# Mutating a minibinder against an Anaerolineae DUF4935 protein

The target is a DUF4935 domain-containing protein from an Anaerolineae bacterium.

Target sequence: MIKVFIDTSALFAAIYSSSGSARDLLRLRALGKVSLLISQLVVEETERNLRKKASDKLAAYQSLITSTAFTIVPDPSKEQVVAALAYTAFKDAPIIAAAIAAEADYVATYDRKDLLDKPEVARNSRLKIVTPDVVVAAVVAEDEDTEE

Starting binder sequence: KKKLKDLKKLIKDDFKDILLLFVDKDLQIIIKKFIEELEETPDDDDDLDDLMFAFVFVVSLDTKDPDIQKLIDFFKKELKKN

However plausible they look, all structures and binding effects here are computed, not measured.

## Helices 2 and 3 of the binder

What do Lys33Met, Glu37Phe, Phe53His and Ala54Val do to the starting binder, the initial reference?

Result: They are predicted to be tolerated, with little change, and are not kept. Binder position 37 loses its hydrogen bond to the backbone of target Phe90. Position 53 gives up target Leu41, Glu44 and Glu45 but hydrogen-bonds to Arg48, while the binder's Val54 reaches target Pro94. These changes may cancel out.

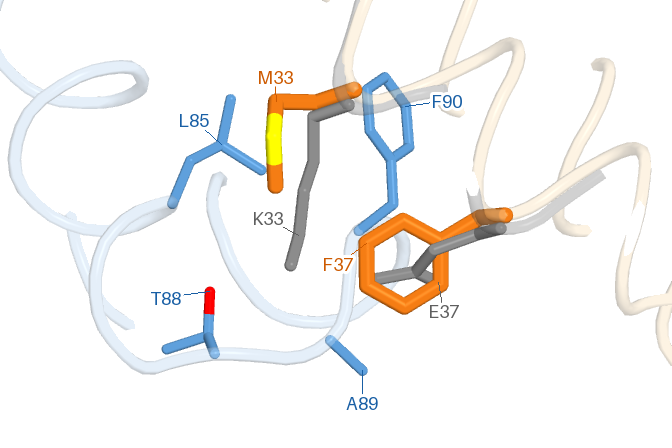
Glu37Phe and Lys33Met beside target Leu85, Ala89 and Phe90, with old side chains gray, new ones orange and target residues blue. Throughout, dashed lines are the polar contacts of just the one model drawn; the discussion ignores those that don't recur across predictions.

How does a mutant with Phe34Ile and Leu61Asp fare?

Result: Predicted affinity falls. The binder's Ile34 still touches target Phe90, but Asp61 loses the leucine's packing and backbone hydrogen bond with target Lys78. That is a likely cost, though the smaller residue at 34 may contribute.

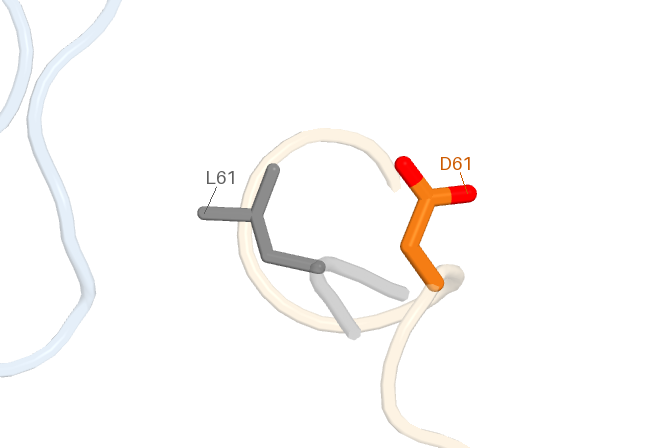
Leu61Asp, with the old binder laid onto the new pose and no target residue near enough to draw.

What about Phe34Trp and Leu61Phe at the same positions?

Result: This too is a predicted loss. The binder's Trp34 stays against target Phe90, while Phe61 leaves target Lys78 for Asp75, Pro76, Val81 and Pro94. Wider contact does not ensure a better fit, and neither mutation can be singled out.

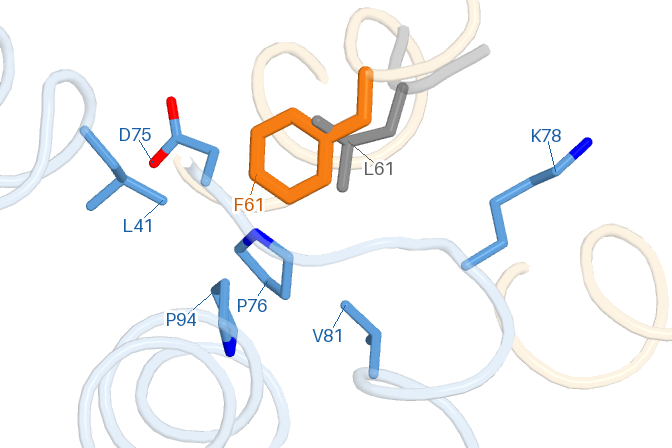
Leu61Phe among target Asp75, Pro76, Lys78, Val81 and Pro94.

What follows from Ile30Pro with Phe55Tyr?

Result: The pair is predicted to be severely damaging, and no reliable complex emerges. In the reference, both binder residues touch target Phe90, and Ile30 also meets target Lys78 and Val82. Proline may disrupt helix 2, and tyrosine's hydroxyl may suit a nonpolar contact poorly.

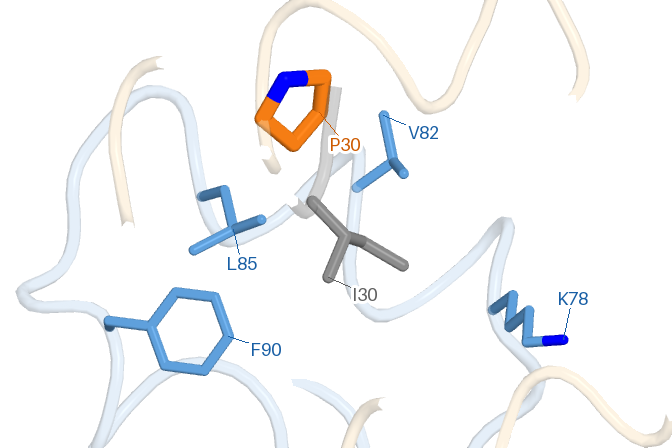
Ile30Pro, laid onto the earlier pose, near target Lys78, Val82, Leu85 and Phe90.

How do Lys1Gly and Phe53Gln compare with the reference?

Result: Predicted affinity is essentially unchanged, so the starting binder stays. Binder position 1 has no lasting target contact either way. Gln53 keeps only target Arg48, suggesting that the ring's wider contacts are dispensable in this background.

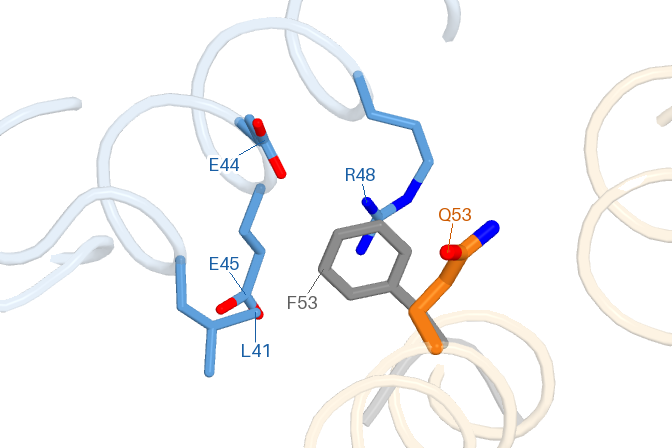
Phe53Gln beside target Leu41, Glu44, Glu45 and Arg48.

What happens with Glu37Phe and Val58Glu?

Result: They are predicted to diminish binding. The binder's Glu58 keeps the valine's neighbors, target Val81, Phe90 and Pro94, probably at the price of burying a charge among nonpolar groups. The hydrogen bond from binder position 37 also goes, though Glu37Phe appears in a tolerated mutant above.

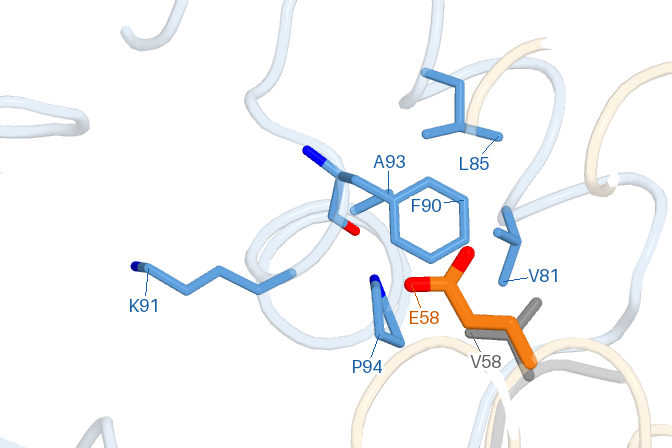
Val58Glu among target Val81, Leu85, Phe90 and Pro94.

What is the effect of Ala54Leu with Lys64Asp?

Result: Predicted affinity rises, and this mutant becomes the reference. The binder's longer Leu54 trades target Phe90 for Leu41 while keeping Lys91, and binder Asp50 gains a salt bridge to target Lys52. Position 64 makes no steady contact, so the leucine is the likelier cause, but a charge effect remains possible.

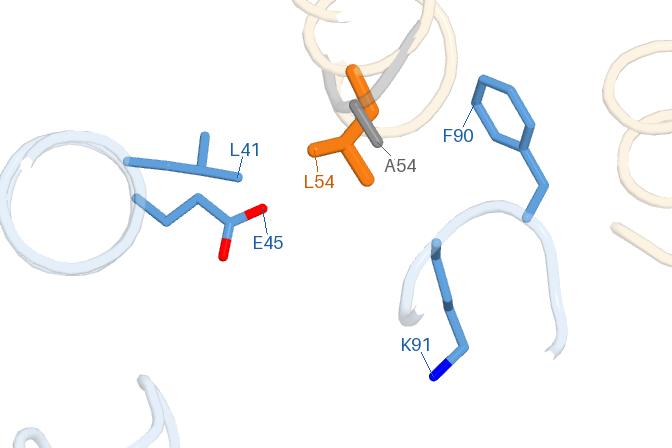
Ala54Leu with target Leu41, Glu45, Phe90 and Lys91.

How does this reference respond to Lys33Arg, Phe34Asp, Glu37Arg and Phe55Tyr?

Result: The predicted loss is large, and the binder can no longer be placed with confidence. In the reference, binder Lys33 contacts target Leu85, and the other positions surround target Phe90. Replacing phenylalanines with charged or more polar groups plausibly spoils that ring's nonpolar shelter.

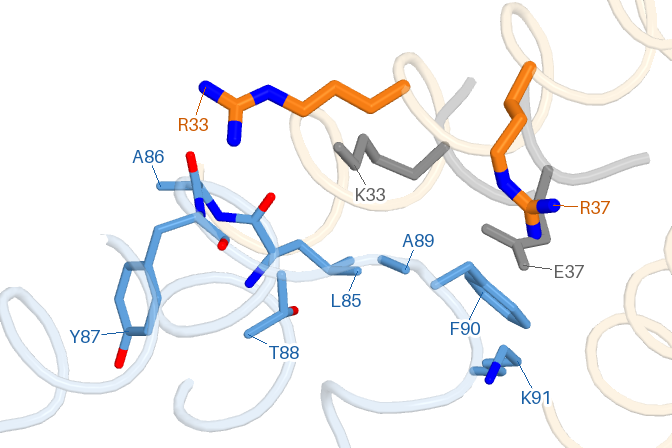
Lys33Arg and Glu37Arg, laid onto the earlier pose, near target Leu85, Ala89 and Phe90.

## Helix 3 and its neighbors

What comes of Asp50Thr, Leu54Thr, Phe57His and Asp62Asn?

Result: The set is predicted to be advantageous, and all four mutations are carried forward. The binder's His57 keeps a ring against target Leu41 and hydrogen-bonds to Glu44 and Asp75, which seems to suit this acidic patch. Binder Thr54 nestles against target Phe90, Lys91 and Pro94, and Thr50 exchanges its salt bridges for contact with target Lys91. Binder Asn62 retains a hydrogen bond to the backbone of target Lys78, whose side chain now pairs with binder Asp24. No single mutation can take the credit.

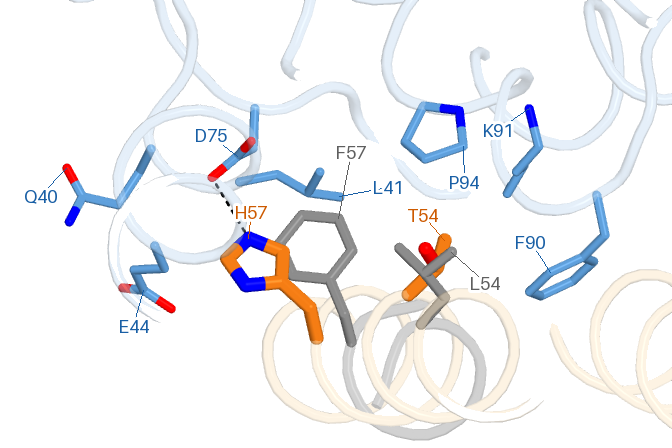
Leu54Thr and Phe57His with target Leu41, Glu44, Asp75, Phe90, Lys91 and Pro94.

What if the binder takes Asp24Tyr and His57Ser?

Result: Predicted affinity falls sharply. Binder Tyr24 cannot form the salt bridge to target Lys78. Binder Ser57 still touches target Leu41 but loses the hydrogen bonds to Glu44 and Asp75, presumably because it is too short. Either loss could matter.

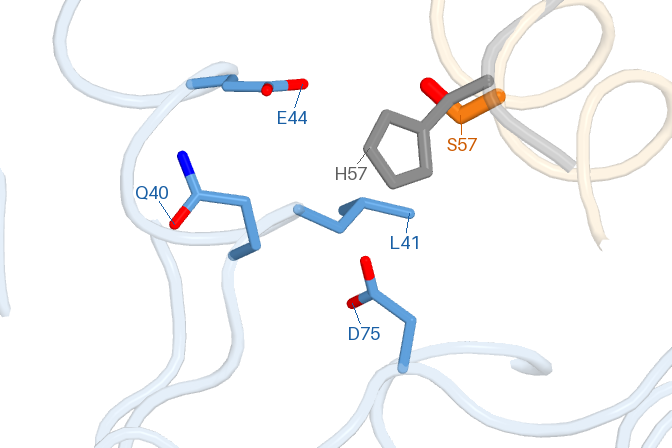
His57Ser near target Gln40, Leu41, Glu44 and Asp75.

Where does Asp24Glu with Phe55Asn lead?

Result: It is predicted to diminish binding greatly, leaving no dependable bound structure. Binder Glu24 preserves the charge that pairs with target Lys78, albeit with a longer reach. Asn55 removes an aromatic partner of target Phe90, making it the stronger suspect.

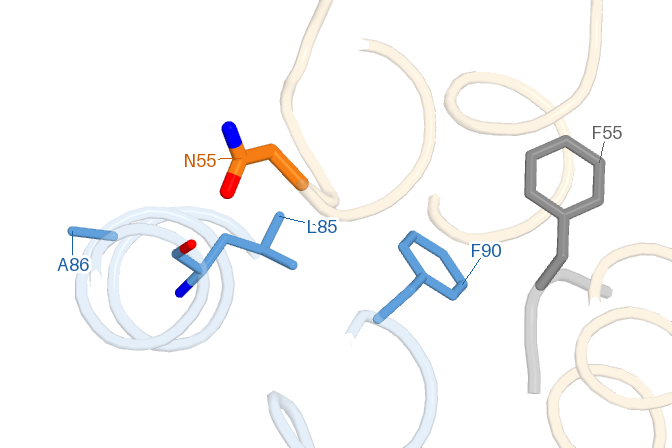
Phe55Asn, laid onto the earlier pose, beside target Leu85, Ala86 and Phe90.

How does the Leu27Tyr and Phe53Val mutant perform?

Result: It shows a large predicted loss. Binder Tyr27 settles against target Lys78 while Asp24 loses its packing there, hinting at crowding. The binder's short Val53 keeps target Arg48 but no longer reaches Glu44 or Glu45.

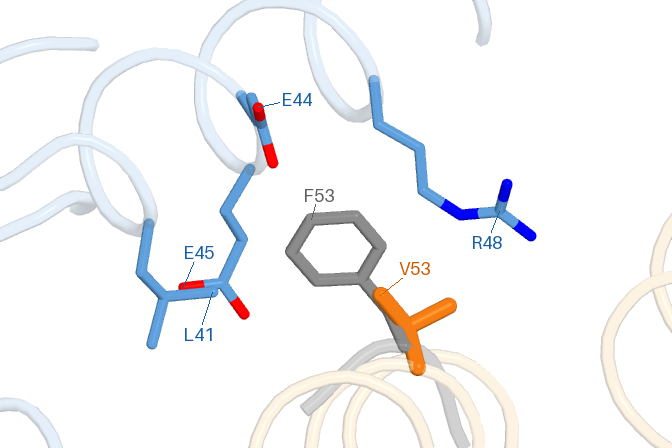
Phe53Val with target Leu41, Glu44, Glu45 and Arg48.

What do Phe34Glu and Leu51Val change?

Result: Predicted affinity drops steeply, and the binder's placement becomes uncertain. Both original residues lie against target Phe90, so charging one and shortening the other probably undoes the hydrophobic pocket around it.

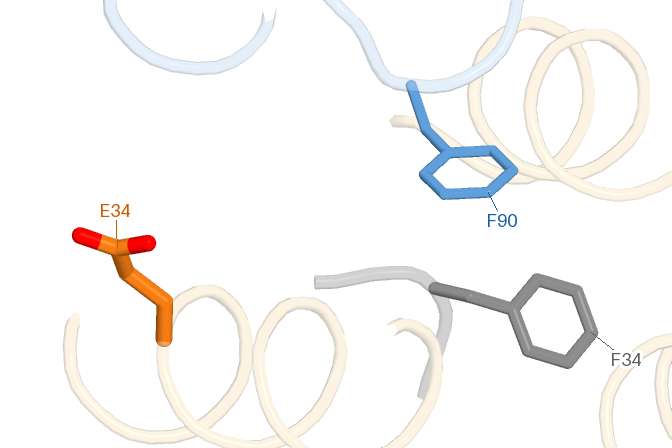
Phe34Glu, laid onto the earlier pose, next to target Phe90.

And Asp26Asn, Phe34His, Phe53Met and Lys80Phe together?

Result: They are predicted to be highly damaging, with no trustworthy complex to inspect. In the reference, binder Asp26 meets target Lys78 and Val82, binder Phe53 lies along target Glu44, Glu45 and Arg48, and binder Lys80 only grazes that arginine. A polar His34 beside target Phe90 would fit the earlier losses, but its effect is not isolated.

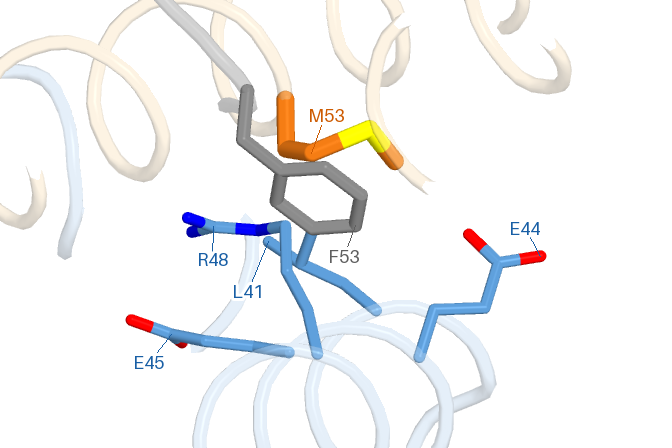
Phe53Met near target Leu41, Glu44, Glu45 and Arg48.

What happens when Phe53Val accompanies the reversion His57Phe?

Result: A predicted loss follows. Binder Phe57 touches target Gln40, Leu41, Glu44 and Asp75 but cannot hydrogen-bond to the acids. Binder Val53 again keeps only target Arg48, so both mutations may contribute.

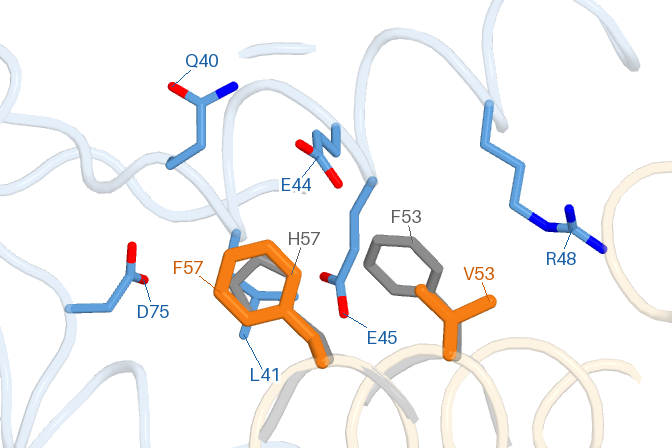
His57Phe and Phe53Val with target Leu41, Glu44, Arg48 and Asp75.

## The charged rim and helix 4

What is the outcome of Asp47Ala with Leu79Val?

Result: The pair is predicted to diminish binding severely. Binder Ala47 loses the salt bridge to target Lys113, whereas Val79 keeps its backbone hydrogen bond to target Arg48 and adds packing. The contacts point to the missing salt bridge, although valine could also unsettle helix 4.

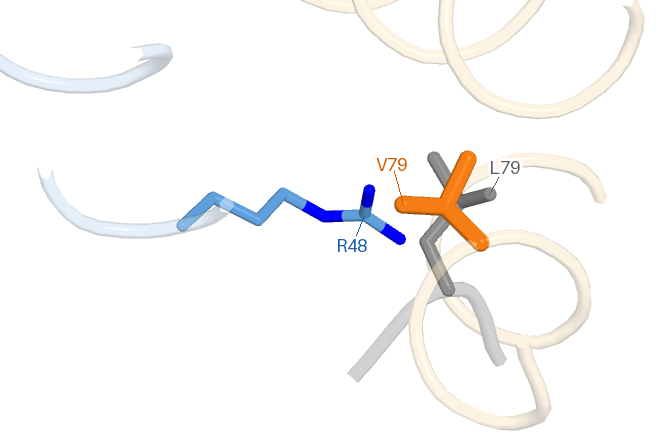
Leu79Val beside target Arg48.

What do Leu79His and Asn82Ile bring?

Result: They are predicted to boost binding, and both are kept. Binder His79 retains the backbone hydrogen bond to target Arg48 and adds side-chain hydrogen bonding and packing. Binder position 82 still only brushes target Arg48 and Lys52, so the histidine is the likelier contributor. The gain comes even though binder Phe53 leaves target Arg48 and binder His57 loses its bond to target Glu44.

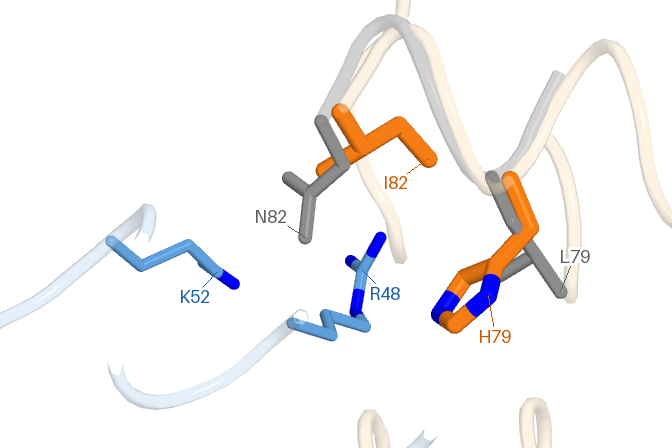
Leu79His and Asn82Ile near target Arg48 and Lys52.

## The whole interface

The best design carries Asp50Thr, Ala54Thr, Phe57His, Asp62Asn, Lys64Asp, Leu79His and Asn82Ile. It shows a large predicted gain over the start, with a confidently modelled interface.

Final binder sequence: KKKLKDLKKLIKDDFKDILLLFVDKDLQIIIKKFIEELEETPDDDDDLDTLMFTFVHVVSLNTDDPDIQKLIDFFKKEHKKI

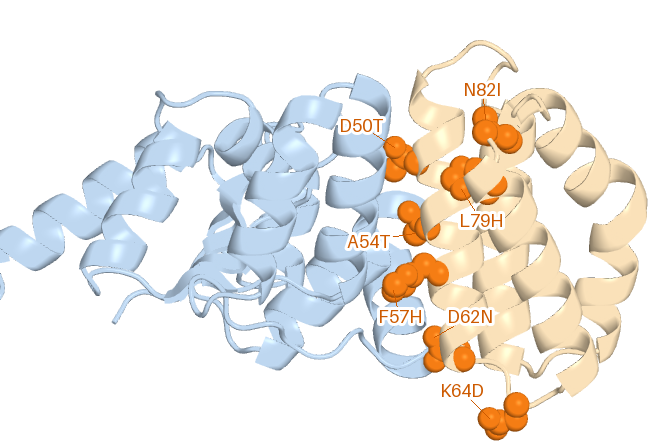
The final complex, with the target pale blue, the binder pale orange and side chains that differ from the start as orange spheres.

What does this target want from a binder?

The predictions favor a nonpolar pocket around target Phe90, built from binder Ile30, Phe34, Leu51 and Phe55, with Thr54 and a hydrophobic Val58 alongside. Around it, they favor polar partners matched to the target's charges. Binder Asp24 pairs with target Lys78, Asp47 with target Lys113, and Asp49 with target Arg48 and Lys52. Histidines at binder positions 57 and 79 combine ring packing with hydrogen bonds, to target Asp75 and Arg48 respectively.

Binder position 53 accepts histidine or glutamine in the starting background, though later mutants with valine or methionine there lose predicted affinity. The predictions also disfavor mutants that replace Phe34, Phe55 or Leu61, put proline at 30 or a charge at 58, or remove the acids at 24 and 47 or the histidine at 57. Because every mutant combines mutations, these preferences for individual positions remain inferences.